The target was a pyridoxamine 5'-phosphate oxidase putative domain-containing protein.

Target sequence: MSNFSPSQAFADFFFFAIDHGFASVEDGGGPLIPFTVLVDTAGQRKLTRFAMGKLEDGVQAAKNSVASTGAVAMYAIAWDGFITLEGRKWDAICVEAGEAQAELGVLFCQRYTTAKKGLLRRTRSVRVGNPALIERPPSRLWVGSGL

Starting binder: SIDLDDPDFTLGPPVVWPARDDDGRKVLVMEVVVEYRGLLIDREAQEVVRLVKEKYNPDGRYELNVIITEN

The predicted pose of the binder on its target:
Amino acid sequence: MSNFSPSQAFADFFFFAIDHGFASVEDGGGPLIPFTVLVDTAGQRKLTRFAMGKLEDGVQAAKNSVASTGAVAMYAIAWDGFITLEGRKWDAICVEAGEAQAELGVLFCQRYTTAKKGLLRRTRSVRVGNPALIERPPSRLWVGSGL
Amino acid sequence: SIDLDDPDFTLGPPVVWPARDDDGRKVLVMEVVVEYRGLLIDREAQEVVRLVKEKYNPDGRYELNVIITEN
């Protein structure tokens, strides 16, 4: 944790993916349709959602899409998952992200809780704490990462 | 409200192929690629999926995959 110092561009990128994923569940959406965000070498951003019959199939399709992409500078994969912290299981917006020029990426999770609120008892979600860095997986863009 | 006839949406043609489900039963998979000029939140993406289903898979005879690209 203390030796992680991302570039501003990469930090802005993975926090965008986290915030966009959470915004999707905030107003009663969800579970989140898994998505990728790719940034090409010219800085152009493309977001793709993978709506499959089973959410885990969509997550796998998102991972496969990153593995088969052309040259990109950064990727993110976002999904609705679970994280266990201090013995408790939480719903979380999970984002794996990486860069072409870095061996290790990130796995961040934004915990959230869901409740019905207001006169219409509409589903609402609120964040629980800040996004947490869970691990540093190999970047899917790094050629020497042990394919 | 989502309207797939909005010019910001482009629906690709459905592509269909045979596959097997988790039980080994033969199924037909239909995949539809949707392009949107903009950014959707998940609720809007879910509505796109629902509308694609109504258009191309109303009887549920296919395993439907909807791929939404947002530019």

Every structure and binding effect described here was computed, not measured.

## Variant 1: L39M

The binder's loop residue Leu39 lay against the target's helical Phe16 and His20. Predicted affinity was maintained after L39M, and the starting design stayed the incumbent. Met39 kept only the Phe16 contact, apparently an adequate hydrophobic substitute.

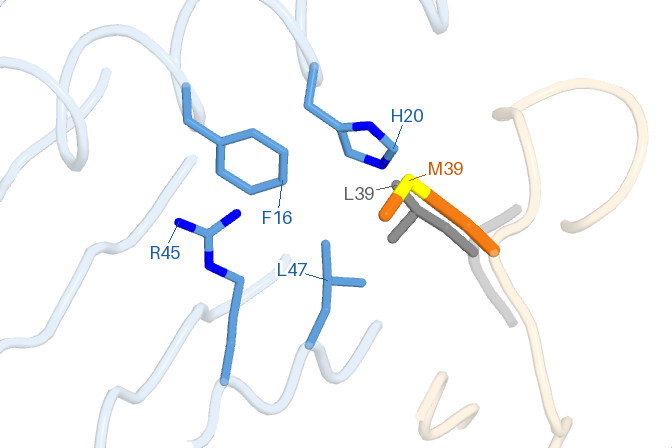
L39M near target Phe16 and His20, with the old side chain gray, the new one orange and target residues blue. Throughout, dashed lines are the polar contacts of just the one model drawn; the description keeps to bonds found in a majority of the models.

## Variant 2: L39M/E70I

L39M was joined by an edit at binder strand residue Glu70, which paired backbones with target Leu47, touched Leu47 and Arg49, and salt-bridged to Arg49. The modelled variant was seemingly a weaker binder. Ile70 held only Leu47, Met39 just grazed His20, and binder Gln46 left target Ile33. Since L39M alone was neutral, the lost salt bridge was the likelier cause.

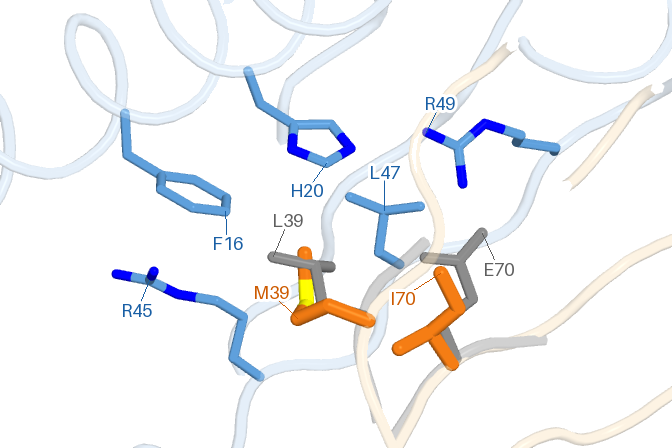
L39M/E70I with target Phe16, His20, Leu47 and Arg49.

## Variant 3: L40F

Binder loop residue Leu40 hydrogen-bonded through its backbone to target His20 and Arg49. The computed outcome of L40F was no real change in binding. Phe40 kept those bonds, which need no particular side chain.

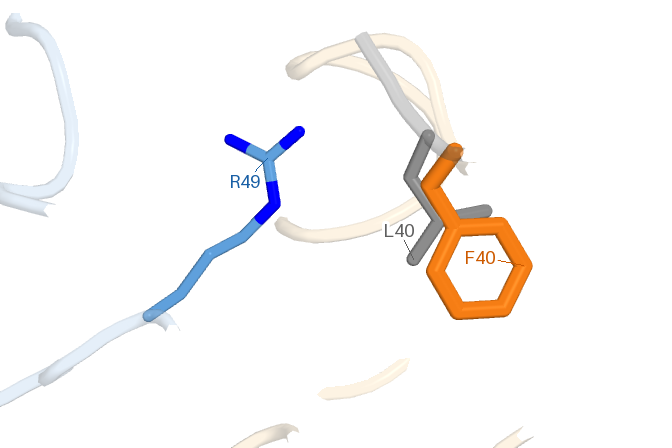
L40F beside target Arg49.

## Variant 4: A45M

Ala45, on the binder's helix, rested against target Arg49. With A45M, the binder was predicted to bind far less readily. No reliable complex emerged, perhaps because this spot had room only for a small side chain.

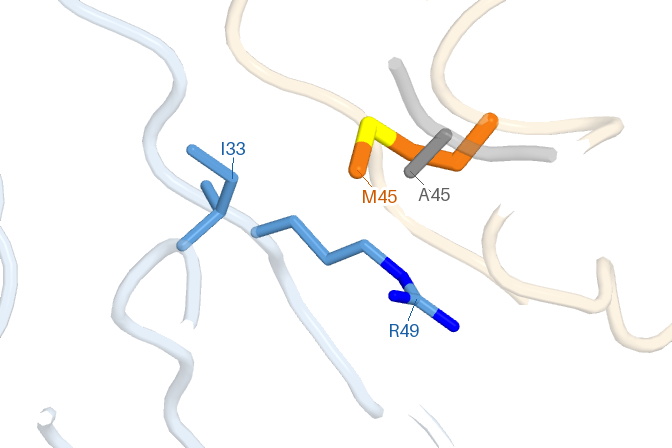
A45M with target Ile33 and Arg49.

## Variant 5: I68W/T69D

In the binder's strand, Ile68 paired backbones with target Arg49, and Thr69 touched target Lys46. Together, I68W/T69D severely impaired predicted binding. The binder could not be placed with certainty. Tryptophan may have crowded the strand pairing, but neither edit was tested alone.

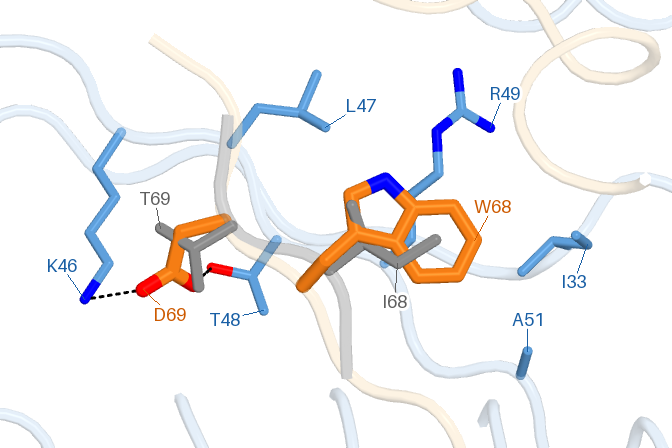
I68W/T69D with target Ile33, Lys46, Thr48 and Arg49.

## Variant 6: V66W/T69Y

Binder Val66 paired backbones with target Ala51, further along the strand from Thr69 and its Lys46 contact. Against the incumbent, V66W/T69Y was computed to be much weaker. Its placement was unresolved; either large ring could have kept the strands apart.

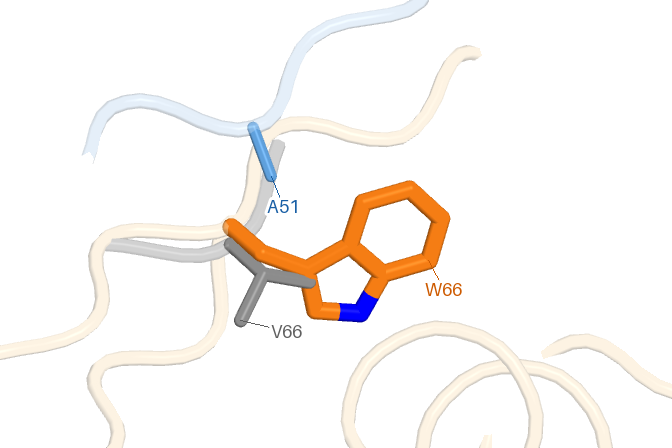
V66W beside target Ala51.

## Variant 7: L39F/I68R

These edits replaced binder Leu39, next to target Phe16 and His20, and Ile68, the backbone partner of target Arg49. Predicted affinity fell sharply. No dependable pose was found. A positive charge near Arg49 was a plausible cause, though Phe39 could not be excluded.

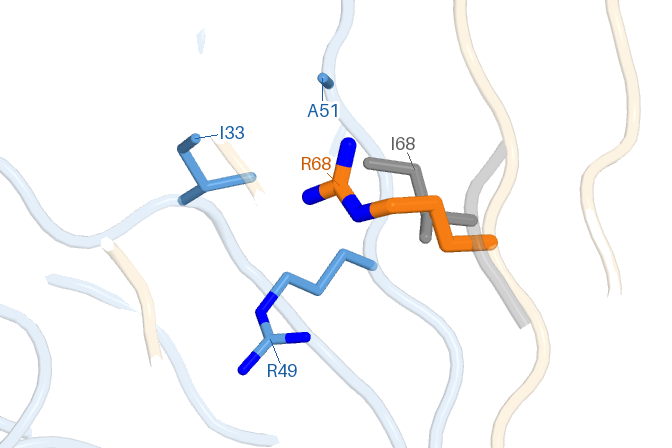
I68R with target Ile33, Arg49 and Ala51.

## Variant 8: L39M/E70R

L39M, beside the target helix, came with a charge reversal at binder Glu70, the salt-bridge partner of target Arg49. In the model, this was a much weaker binder. Arg70 kept only the backbone bond to Leu47, and Met39 touched only His20. Binder Asp42 gained contacts with target Ser24 and Ile33, but Ala45 and Gln46 lost theirs. Attraction to Arg49 had probably become repulsion.

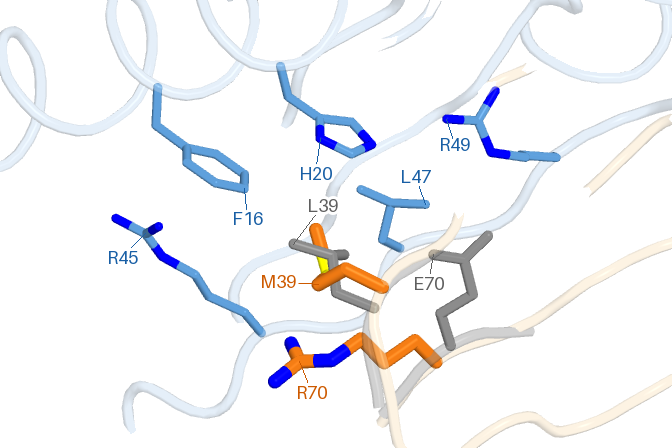
L39M/E70R with target Phe16, His20, Leu47 and Arg49.

## Variant 9: L40E

This edit put an acid at binder Leu40, whose backbone bonded to target His20 and Arg49. The predicted result was a loss of binding. Glu40 made no lasting contact, and binder Asp42 lost its salt bridge to Arg49. As phenylalanine was tolerated, the loop may have needed a hydrophobic residue here to position its backbone.

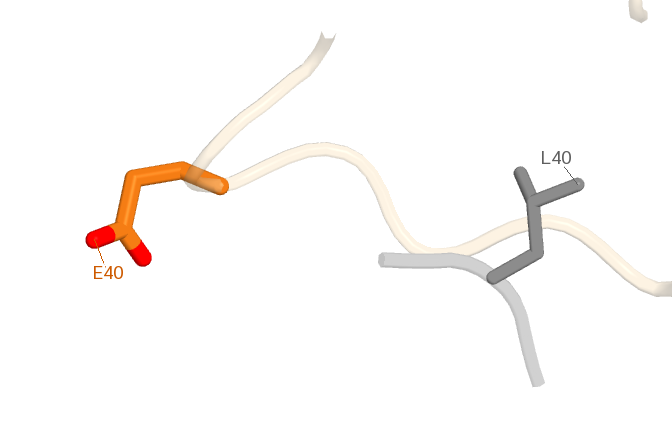
L40E, with the old binder overlaid on the new pose and no target residue near enough to draw.

## Variant 10: E70L

Binder Glu70, in contact with target Leu47 and Arg49, was now changed alone. With E70L, the binder was expected to bind much less readily. Leu70 retained Leu47 but could not form the salt bridge, which again appeared important. Binder Ala45 also left Arg49, while Asp42 gained contact with target Ile33.

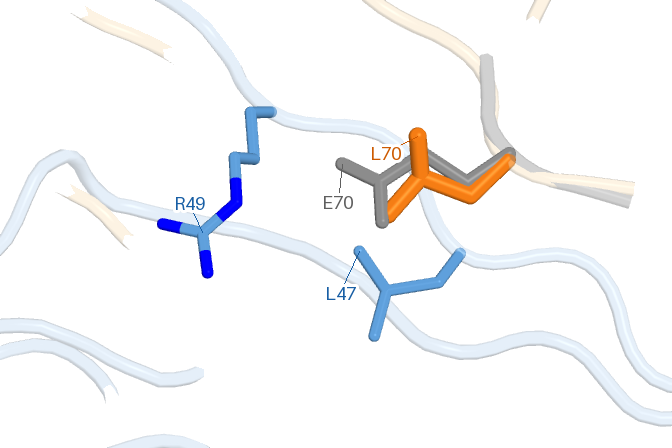
E70L with target Leu47 and Arg49.

## Variant 11: N65R/I67M

On the binder's strand, Asn65 touched target Met52 and Ile67 touched target Phe50. N65R/I67M had essentially no effect on predicted binding. Arg65 stayed against Met52, and Met67 reached both Phe50 and Met52. This face of the strand seemed to accommodate long, flexible side chains without rewarding them.

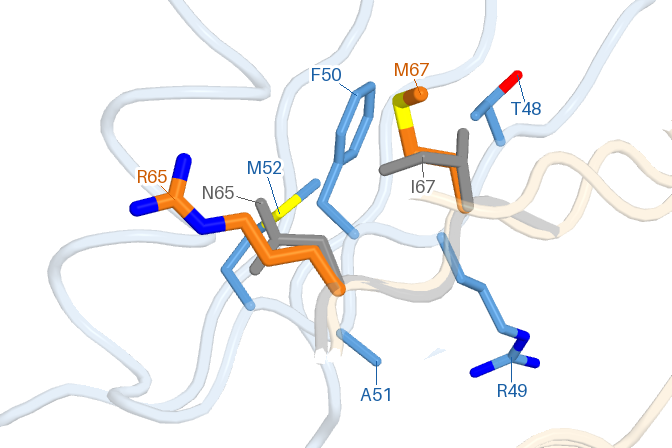
N65R/I67M with target Phe50, Met52 and neighbouring strand residues.

## Variant 12: D22H/E70I

Binder loop residue Asp22 salt-bridged to target Lys54, as Glu70 did to Arg49. Relative to the incumbent, D22H/E70I was predicted to be far weaker. His22 touched Lys54 and hydrogen-bonded to target Asp57, while Ile70 kept only its backbone bond. The new hydrogen bond apparently did not offset the lost charge pairs, although the share due to D22H remained unknown.

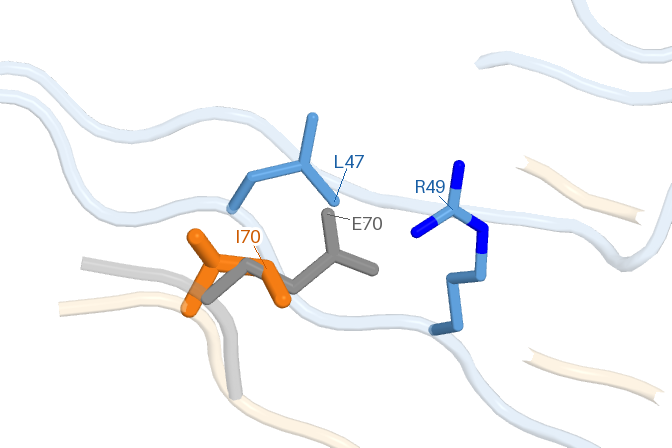
E70I with target Leu47 and Arg49.

## Variant 13: I41M

Binder loop residue Ile41 only brushed target Ser24 and Arg49. Computed affinity increased with I41M, and this variant became the incumbent. Met41 settled against Ala23 and Ser24 on the target helix, and binder Gln46 gained a hydrogen bond to the backbone of target Pro31. The longer, unbranched side chain probably reached surface that isoleucine could not.

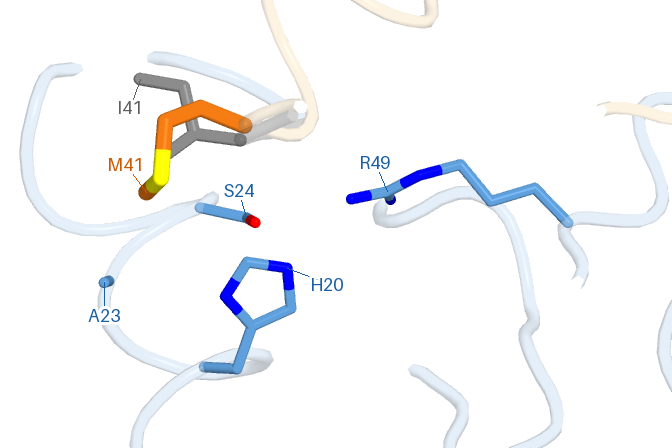
I41M with target His20, Ala23, Ser24 and Arg49.

## Variant 14: D42N/T69Q

Binder helix residue Asp42 touched target Ser24 and Leu32, hydrogen-bonded to Ser24 and the Ile33 backbone, and salt-bridged to Arg49; Thr69 touched target Lys46. Modelled with the target, D42N/T69Q was seemingly a stronger binder, and both edits were carried forward.

Asn42 gave up the salt bridge but added hydrogen bonds to the backbone of target Gly29 and Pro31. Binder Gln46 also bonded to Gly29, Gln69 stayed against Lys46, and Glu70 kept its salt bridge despite looser contact with Arg49. Unlike a carboxylate, an amide can donate hydrogen bonds to backbone carbonyls, which likely suited this loop.

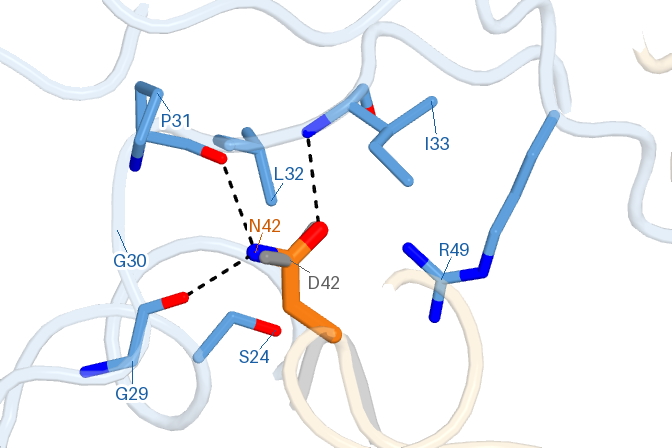
D42N with target Ser24, Arg49 and the loop from Gly29 to Ile33.

## Variant 15: Q69T

This edit returned binder Gln69, beside target Lys46, to threonine. The prediction showed no real change in binding, and the incumbent kept Gln69. Thr69 touched Lys46 and hydrogen-bonded to target Thr48, while binder Asn42 lost its backbone bond to Ser24. The reversion pointed to D42N as the source of the previous gain.

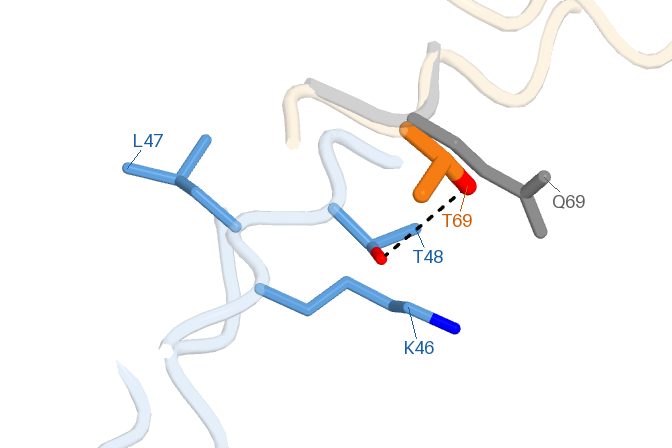
Q69T with target Lys46, Leu47 and Thr48.

## Variant 16: E70V

Binder Glu70 still paired with target Leu47 and salt-bridged to Arg49. Carrying E70V, the binder was predicted to bind less readily. Val70 held only Leu47, and binder Leu39 and Leu40 lost their hold on the target helix. New contacts from binder Asn42 to Arg49 and from Gln69 to Thr48 apparently could not replace the charge pair.

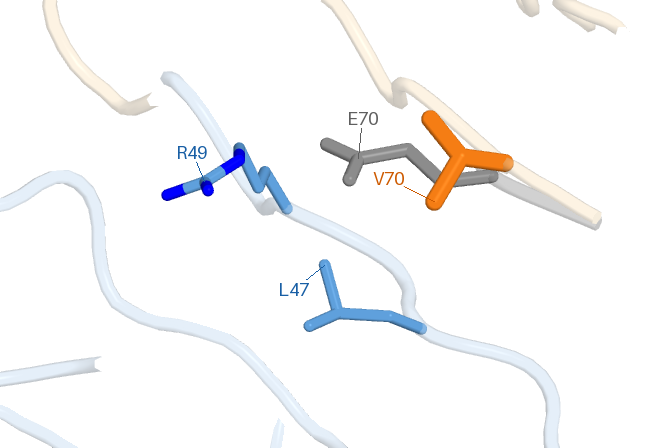
E70V with target Leu47 and Arg49.

## Variant 17: L64A/N65Y

Binder strand residue Leu64 skimmed target Ala51, Met52 and Gly53, and Asn65 touched Met52. L64A/N65Y left modelled binding about the same and was not kept. Ala64 grazed Ala51 and Tyr65 lay against Met52; elsewhere, binder Val49 met Ala51 and Asn42 bonded to target Arg49. This end of the strand seemed permissive.

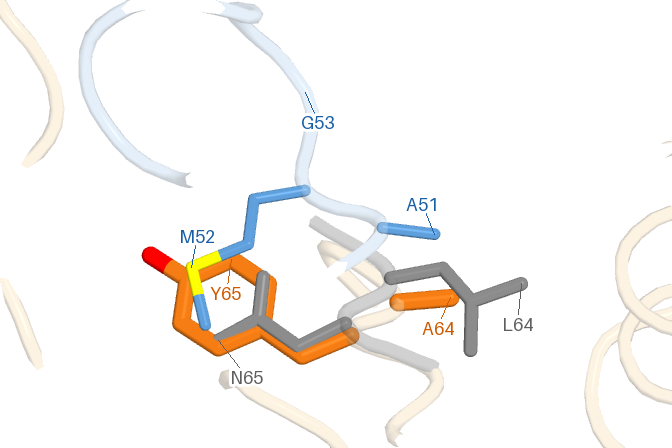
L64A/N65Y with target Ala51, Met52 and Gly53.

## Variant 18: M41F/I68E

Binder Met41 rested on target Ala23, and Ile68 paired backbones with target Arg49. Compared with the incumbent, M41F/I68E was far weaker in the prediction. No trustworthy complex formed. Every variant replacing Ile68 had ended this way, suggesting a need for its compact hydrophobic shape, but each carried a second edit, here a rigid ring that may have fitted poorly.

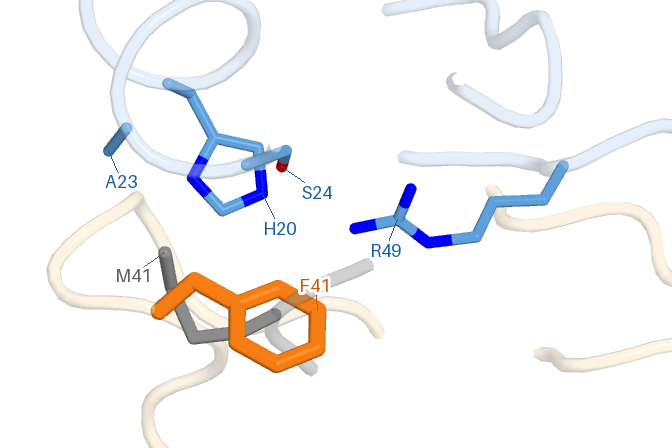
M41F, overlaid on the earlier design's pose, with target His20, Ala23, Ser24 and Arg49.

## Variant 19: Q46K

Binder helix residue Gln46 touched target Ile33 and hydrogen-bonded to the backbone of Gly29 and Pro31. Expected affinity held steady after Q46K, so the incumbent stood. Lys46 of the binder kept the Ile33 contact and bonded to the Gly30 backbone instead, while Asn42 bonded to target Arg49. Either long hydrogen-bond donor seemed to serve.

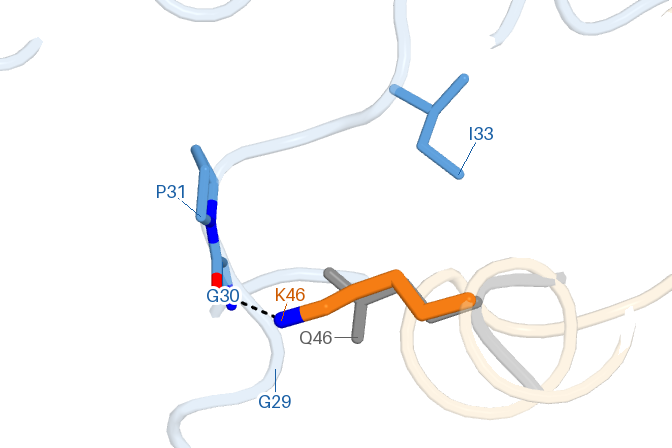
Q46K with target Gly29, Gly30, Pro31 and Ile33.

## What the predictions favor

The best design was variant 14, carrying I41M/D42N/T69Q. It was predicted to bind far better than the start, with a confidently modelled interface.

Final binder: SIDLDDPDFTLGPPVVWPARDDDGRKVLVMEVVVEYRGLLMNREAQEVVRLVKEKYNPDGRYELNVIIQEN

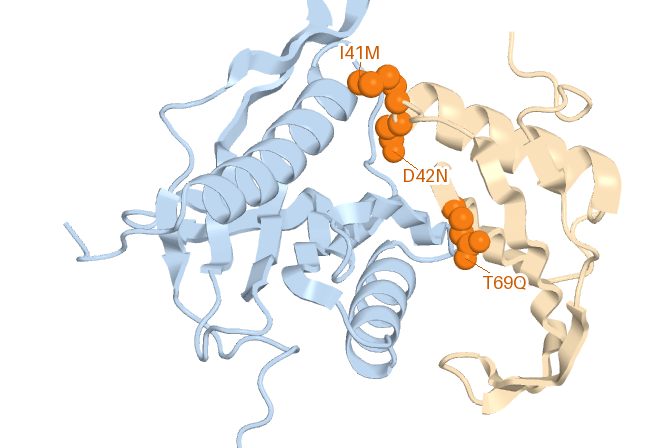
The final complex, with the target pale blue, the binder pale orange and the changed side chains as orange spheres.

The predictions favored a binder strand whose residues 66, 68 and 70 paired backbones with target Ala51, Arg49 and Leu47. Position 70 needed glutamate facing Arg49, as every hydrophobic or positive replacement lowered predicted binding. Val66, Ile68 and the salt-bridging Asp22 were safest left alone, though they were changed only alongside other edits. Positions 64, 65 and 67 tolerated substitution, and 69 accepted threonine or glutamine.

Against the target helix, the models favored leucine or methionine at binder position 39, a hydrophobic residue at 40 and methionine at 41. The target's glycine-rich loop suited hydrogen-bond donors: asparagine at binder position 42, and glutamine or lysine at 46. Besides losing Glu70, the changes to avoid were an acid at 40, bulk at Ala45 and, less certainly, large rings or charges at 66 and 68.